# Editing an antibody Fv against Burkholderia immunity protein 22

A phenylalanine in one loop of the target touches both chains of the starting antibody, with tryptophans and acidic side chains elsewhere in the site. The target is immunity protein 22 of a Burkholderia polymorphic toxin system, possibly just one domain of it. All structures and binding effects here are computed, not measured.

Target sequence: MEKANKVSVWVGKFTDDDDLTDYIENAYDENGDSFNQFRDDTGIDWFDDGFREADMLQPDLSLRENLVGFSWIDSFADVLILQLEAMRSADDNGLILLYNFQYENAESVRPASRVRFVGTFDFQT

Starting Fv: VH: EVKLQQSGAELVKPGASVKLSCTASGFTSFFRYLHWVKQRPGQGLEWIGRIHTRSGSTKYDPKFQGKATITVDMYSNIAYLRLTSLTSEDTAVYYCGRYQVPYPLDLWGAGTTVTVSS VL: DIELTQSPSSVPVTLGESVSISCRSSTSLQHPGGNNYLYWFLQRPGQSPQLLIYYATNLLSGVSDRFSGSGSGTDFTLRISRVEAGDFGVYYCLQYTEYSVTFGSGTKLEIK

Predicted complex (target, then binder):
Amino acid sequence: MEKANKVSVWVGKFTDDDDLTDYIENAYDENGDSFNQFRDDTGIDWFDDGFREADMLQPDLSLRENLVGFSWIDSFADVLILQLEAMRSADDNGLILLYNFQYENAESVRPASRVRFVGTFDFQT
Amino acid sequence: EVKLQQSGAELVKPGASVKLSCTASGFTSFFRYLHWVKQRPGQGLEWIGRIHTRSGSTKYDPKFQGKATITVDMYSNIAYLRLTSLTSEDTAVYYCGRYQVPYPLDLWGAGTTVTVSS
Amino acid sequence: DIELTQSPSSVPVTLGESVSISCRSSTSLQHPGGNNYLYWFLQRPGQSPQLLIYYATNLLSGVSDRFSGSGSGTDFTLRISRVEAGDFGVYYCLQYTEYSVTFGSGTKLEIK
Repeated sequence: MEKANKVSVWVGKFTDDDDLTDYIENAYDENGDSFNQFRDDTGIDWFDDGFREADMLQPDLSLRENLVGFSWIDSFADVLILQLEAMRSADDNGLILLYNFQYENAESVRPASRVRFVGTFDFQT
Repeated sequence: EVKLQQSGAELVKPGASVKLSCTASGFTSFFRYLHWVKQRPGQGLEWIGRIHTRSGSTKYDPKFQGKATITVDMYSNIAYLRLTSLTSEDTAVYYCGRYQVPYPLDLWGAGTTVTVSS
Repeated sequence: DIELTQSPSSVPVTLGESVSISCRSSTSLQHPGGNNYLYWFLQRPGQSPQLLIYYATNLLSGVSDRFSGSGSGTDFTLRISRVEAGDFGVYYCLQYTEYSVTFGSGTKLEIK
């Protein structure tokens, strides 16, 4: 849930930038109701789109090189890299970050979820 | 301290092209979105466009489509603005700026003055 | 296309007075979480613009609490209490989304 100076991180498998974008952006049905596959998979009711960052991981780059440019990354990169090294599979080629957000649903993620929770980290602005 | 360093003033002839640069310094932070903004003498701010630095994906204000091209060299942390077919209407200060969650344009370069004169 | 209309275009102010400036959007800037995608900048003479307020009401770190932002949806106000010499310049509102960026026309704050 919303939590100052926390960033929650997920990994998943995506075919390209457009696939990742479609996964994380709101879409609307014929009744005007919004849906969001990332929210459905993670069980998150709401998050601030302005606090979401996501990108594809380039296989030719190190994890540290891939993390360059995420907001405030220098304040948590080392801890994030250690966790990614411990749990990321070769198939995980996309990264999703929610800033100012503490994820509390990690044990209830659907079996068909496209993403796996990496952890929640402290960041400093 | 992260800073955006912009290239020096340009004096150019009508019809020419110019390429402006914006370099991130401070060594520990890199940004994913970089924006360019135009300001004519005595006028307001006009958004030109932005680039996603990892993918090279760009978006432009329709007024600048075909006039401006934004590119980036990710390894050097340099972004570029190329302006073509210059006219007197292109005489302006051009700023680069970054986005960092949740702060759009929280850091600006000092601007590059382009003067188009015959 | 989102349009931002600022008023007034210019306002003369005496040091120590308070002033309010307005920004109106052609469409609502509020998202379902309640935040408004509206920002305020000050450009002092000869300088680059400086971000003052994000999400309509939140002061950036290091910005004086003499500045306050208010409003929601389409109507937004920047208030400056006890105007100081460093407050003179042009104020811009900005809307920022992943799809578009628009600056307002500007409001010049000048010495009366």

HC and LC mark the binder's heavy and light chains, each numbered sequentially. Every variant is built on, and compared with, the incumbent: the best design so far.

## LC Gly33 to Ala and LC Tyr37 to Trp

Carrying LC Gly33 to Ala and LC Tyr37 to Trp, the Fv is predicted to bind about as well as the incumbent. In CDR-L1, Gly33 only grazes target Trp46, whereas alanine rests against it. Tyr37 is at the fringe of target Asp48, whereas tryptophan packs against it and forms a hydrogen bond. The added contacts bring no clear benefit, and neither edit is kept.

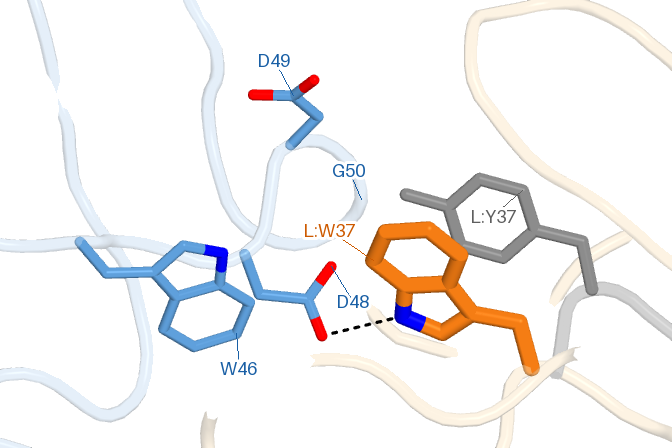
LC Tyr37 to Trp, with the old side chain gray, the new one orange, and target Trp46, Asp48, Asp49 and Gly50 blue. Only one of the repeated predictions is pictured each time, with dashes for its possible hydrogen bonds; the text counts only contacts that most of the models share.

## LC Pro32 to Gly

When LC Pro32 to Gly is applied, predicted binding stays about the same. The proline ring in CDR-L1 lies against target Trp46, and glycine gives up most of that contact. This packing therefore seems dispensable. The incumbent stands.

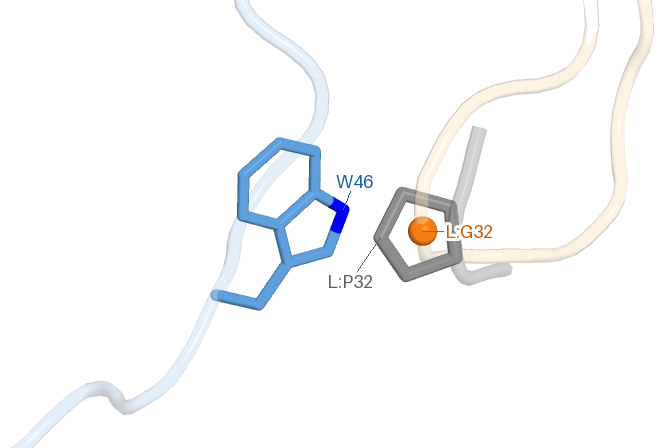
LC Pro32 to Gly near target Trp46, with the old binder laid onto the new pose.

## LC His31 to Asn

Here LC His31 to Asn is examined, and it enhances predicted binding. Histidine in this CDR-L1 position packs against target Trp46. Asparagine does too, and adds a hydrogen bond to target Asp48, plausibly because its amide is well placed to donate to the carboxylate. Farther off, HC Ser29 settles against target Val68 and HC His52 gains a hydrogen bond to target Asp55. This variant becomes the incumbent.

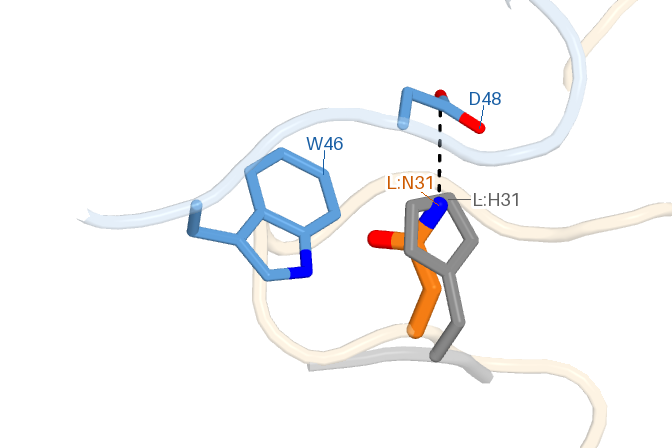
LC His31 to Asn beside target Trp46 and Asp48.

## HC His52 to Asn and HC Ser55 to Asn

The variant with HC His52 to Asn and HC Ser55 to Asn is predicted to outperform the incumbent. In CDR-H2, Asn52 retains histidine's hydrogen bond to target Asp55. Ser55 has no lasting contact, and its replacement only brushes target Asp17 and Asp55. HC Arg54 even loses a hydrogen bond to target Asn66. The contacts do not explain the gain, and neither edit can be credited alone. Both carry forward.

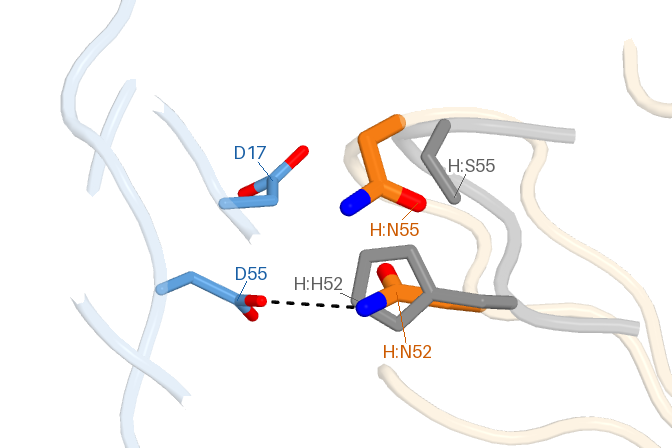
HC His52 to Asn and HC Ser55 to Asn near target Asp17 and Asp55.

## HC Arg54 to Val and HC Val101 to Gly

The modelled effect of HC Arg54 to Val with HC Val101 to Gly is strongly negative. Arg54 in CDR-H2 forms a salt bridge with target Asp55, packs on it and Phe70, and hydrogen-bonds to the backbone of Met56, Asn66 and Val68. Valine merely rests on target Val68.

In CDR-H3, Gly101 keeps the backbone hydrogen bonds to target Ser71 and Trp72 but loses valine's packing against target Phe51, Glu53, Ser71 and Tyr99. Either loss could be costly, and both edits are dropped.

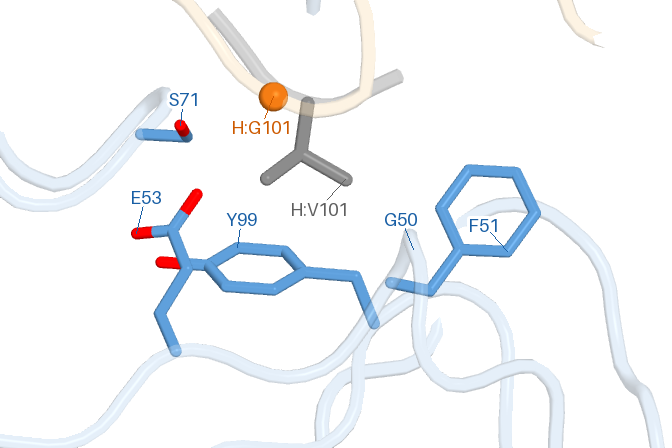
HC Val101 to Gly among target Gly50, Phe51, Glu53, Ser71 and Tyr99.

## LC Tyr37 to Trp

Carrying LC Tyr37 to Trp, the Fv is expected to be a weaker binder than the incumbent. By now Tyr37 both hydrogen-bonds to target Asp48 and packs against it, and tryptophan preserves only the bond. When this edit accompanied LC Gly33 to Ala, the tyrosine had little contact to lose, which may explain the different result. Tyr37 stays.

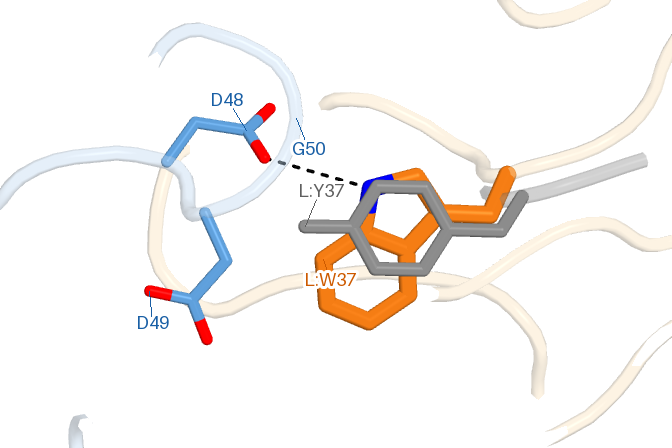
LC Tyr37 to Trp beside target Asp48, Asp49 and Gly50.

## LC Asn31 to His and LC Tyr37 to Asn

When LC Asn31 to His and LC Tyr37 to Asn are applied, binding is expected to weaken sharply. His31 still packs on target Trp46 but lacks the hydrogen bond to target Asp48. Asn37, shorter than tyrosine, hardly reaches Asp48. LC Tyr55 also stops packing on that aspartate, and HC Asn52 loses its bond to target Asp55. Stripping Asp48 of several partners at once is a likely cause. The incumbent remains.

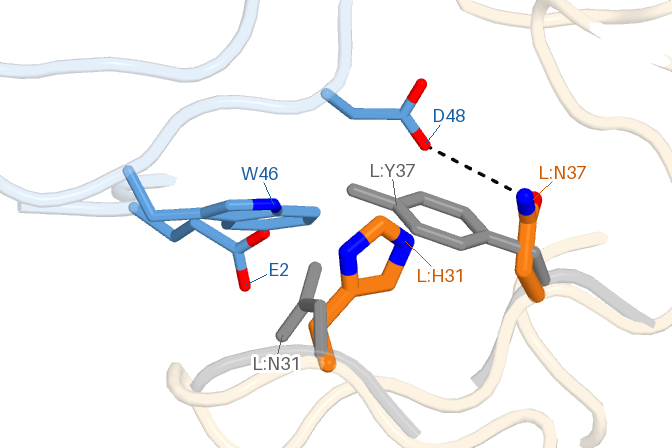
LC Asn31 to His and LC Tyr37 to Asn with target Glu2, Trp46 and Asp48, the old binder laid onto the new pose.

## HC Arg54 to His

Here the edit is HC Arg54 to His, and computed binding is enhanced by it. Arginine's salt bridge to target Asp55 goes, as do its packing on Phe70 and its bonds to the backbone of Asn66 and Val68. Histidine packs against target Asp55, Gln58 and Asn66, keeps the bond to the Met56 backbone, and uses its own backbone to bond with Gln58. The fit of a compact polar ring appears to outweigh charge pairing here. This is the new incumbent.

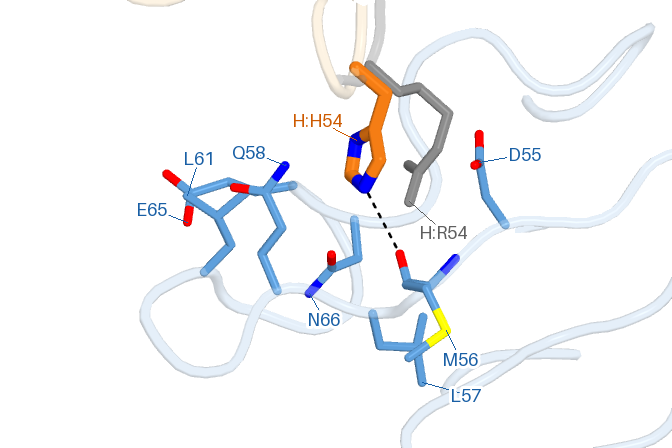
HC Arg54 to His among target Asp55, Met56, Leu57, Gln58, Leu61, Glu65 and Asn66.

## HC Ser29 to Asp

With HC Ser29 to Asp, the Fv is predicted to roughly match the incumbent. This CDR-H1 serine now only skims target Val68 and Asp74. Aspartate puts a negative charge near Asp74 at no evident cost, perhaps because water screens the repulsion at the interface edge. The edit is not adopted.

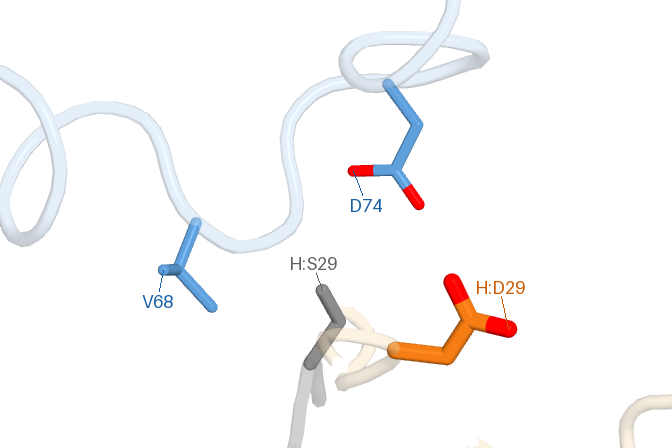
HC Ser29 to Asp near target Val68 and Asp74.

## HC Tyr99 to Ile

The predicted effect of HC Tyr99 to Ile on binding is negative. This CDR-H3 tyrosine hydrogen-bonds to the backbone of target Gly50. Isoleucine, with no polar side-chain group, makes only glancing contact with target Ser71. HC His54 also trades packing on target Asp55 for a hydrogen bond to target Asn66. The missing link to Gly50 is the simplest explanation, and tyrosine is retained.

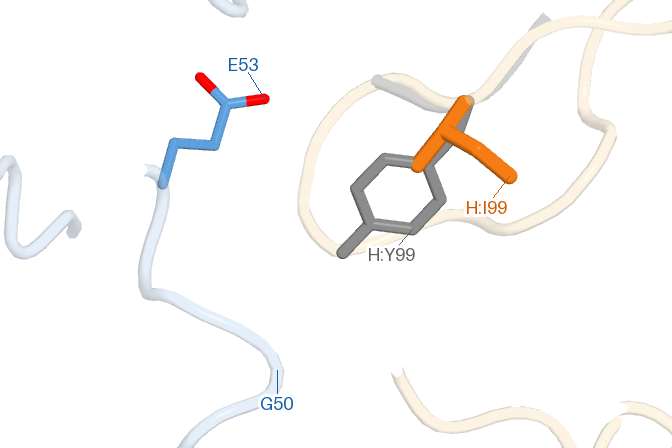
HC Tyr99 to Ile near target Gly50 and Glu53.

## LC Tyr55 to Thr

Carrying LC Tyr55 to Thr, the Fv is predicted to bind more weakly than the incumbent. From CDR-L2, tyrosine hydrogen-bonds to target Asp48 and packs against both Asp48 and Phe51. Threonine also has a hydroxyl but seems too short to use it, making no sustained contact. A new bond from LC Asn35 to target Asp48 does not appear to compensate. Tyr55 stays.

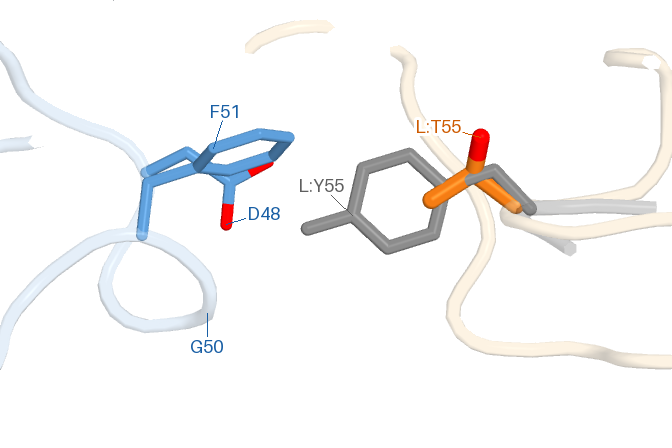
LC Tyr55 to Thr near target Asp48, Gly50 and Phe51.

## HC Ser29 to Pro

When HC Ser29 to Pro is applied, modelled binding should persist largely unchanged. Proline replaces serine's faint contacts with target Val68 and Asp74 by packing on Val68. Since a charged residue and a nonpolar ring fare alike here, the position seems permissive. Serine is kept.

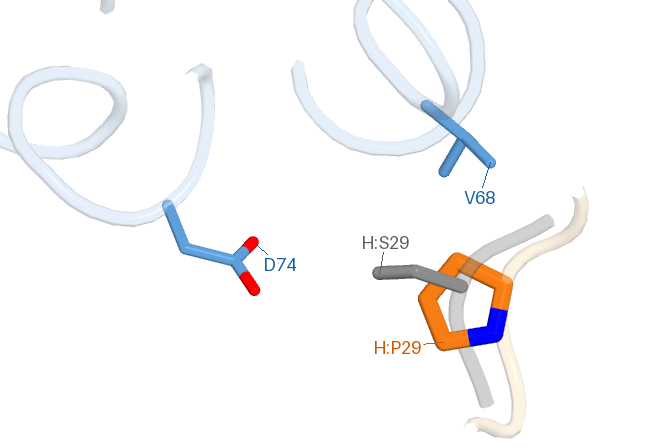
HC Ser29 to Pro beside target Val68 and Asp74.

## HC Val101 to Ile and LC Tyr55 to Val

Here HC Val101 to Ile and LC Tyr55 to Val are examined together, and they diminish predicted binding. Ile101 reproduces valine's packing and backbone hydrogen bonds. Val55 loses tyrosine's hold on target Asp48 and Phe51, just as threonine does. That parallel points to the LC edit, although the isoleucine is not tested alone. Neither is carried forward.

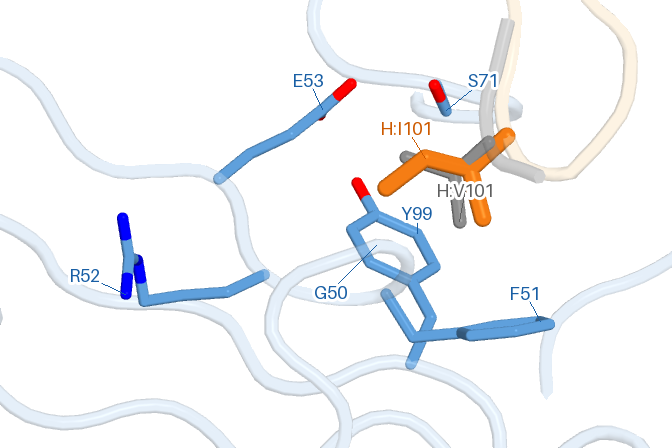
HC Val101 to Ile among target Gly50, Phe51, Arg52, Glu53, Ser71 and Tyr99.

## LC Tyr37 to Phe

The variant with LC Tyr37 to Phe is predicted to fall far short of the incumbent. Removing just the hydroxyl costs the hydrogen bond to target Asp48 and nearly all the packing against it. HC His54 also stops packing on target Asp55, and LC Tyr99 on target Glu25. The hydroxyl probably anchors the ring, and since tryptophan bonds yet also fares worse, donor and shape both seem to matter. The incumbent holds.

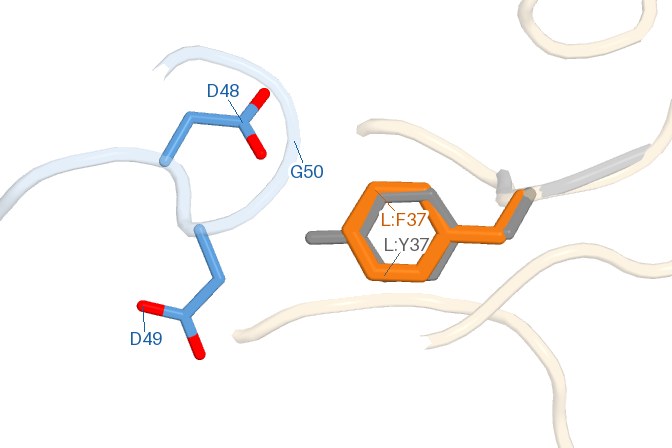
LC Tyr37 to Phe beside target Asp48, Asp49 and Gly50.

## HC His54 to Arg and HC Tyr103 to Leu

The computed effect of HC His54 to Arg with HC Tyr103 to Leu is negative. Arginine gives up histidine's contacts with target Asp55, Met56 and Gln58 and engages only Asn66, without regaining its salt bridge. In CDR-H3, Tyr103 packs on target Trp72, while leucine finds no stable partner. Undoing a favorable edit may account for the decline, so the leucine's share is uncertain. Both edits are discarded.

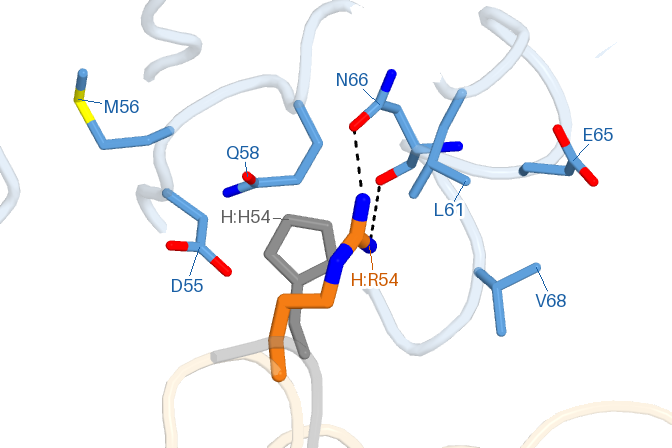
HC His54 to Arg among target Asp55, Met56, Gln58, Leu61, Glu65, Asn66 and Val68.

## The resulting design

The best design overall combines LC His31 to Asn, HC His52 to Asn, HC Ser55 to Asn and HC Arg54 to His. It is predicted to bind far better than the starting Fv, with a confidently modelled interface.

Final Fv: VH: EVKLQQSGAELVKPGASVKLSCTASGFTSFFRYLHWVKQRPGQGLEWIGRINTHNGSTKYDPKFQGKATITVDMYSNIAYLRLTSLTSEDTAVYYCGRYQVPYPLDLWGAGTTVTVSS VL: DIELTQSPSSVPVTLGESVSISCRSSTSLQNPGGNNYLYWFLQRPGQSPQLLIYYATNLLSGVSDRFSGSGSGTDFTLRISRVEAGDFGVYYCLQYTEYSVTFGSGTKLEIK

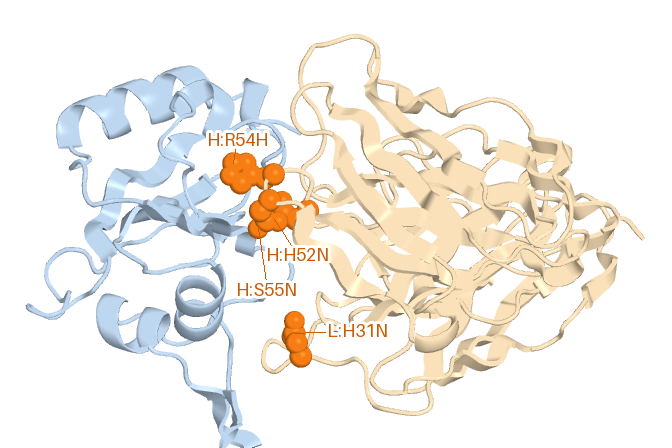
The final complex, target pale blue and binder pale orange, with side chains that differ from the start as orange spheres.

## What this target wants

Around target Asp48, the predictions favor neutral hydrogen-bond donors with the right reach: LC Asn31, Tyr37 and Tyr55. Avoid shortening either tyrosine, or replacing Tyr37 with phenylalanine or tryptophan.

Near target Asp55, they favor histidine over arginine at HC 54, along with HC Asn52 and Asn55 as a pair. HC Arg32, never edited, supplies a salt bridge to Asp55 and grips the target backbone at Asn66, Val68 and Gly69.

In CDR-H3, they favor HC Tyr99 for its bond to target Gly50. Less certainly, since these positions change only in paired edits, they favor a branched hydrophobic side chain at HC 101 against target Phe51 and an aromatic ring at HC 103 against target Trp72. HC Ser29 and LC Pro32 tolerate the replacements tried, with little predicted gain or loss.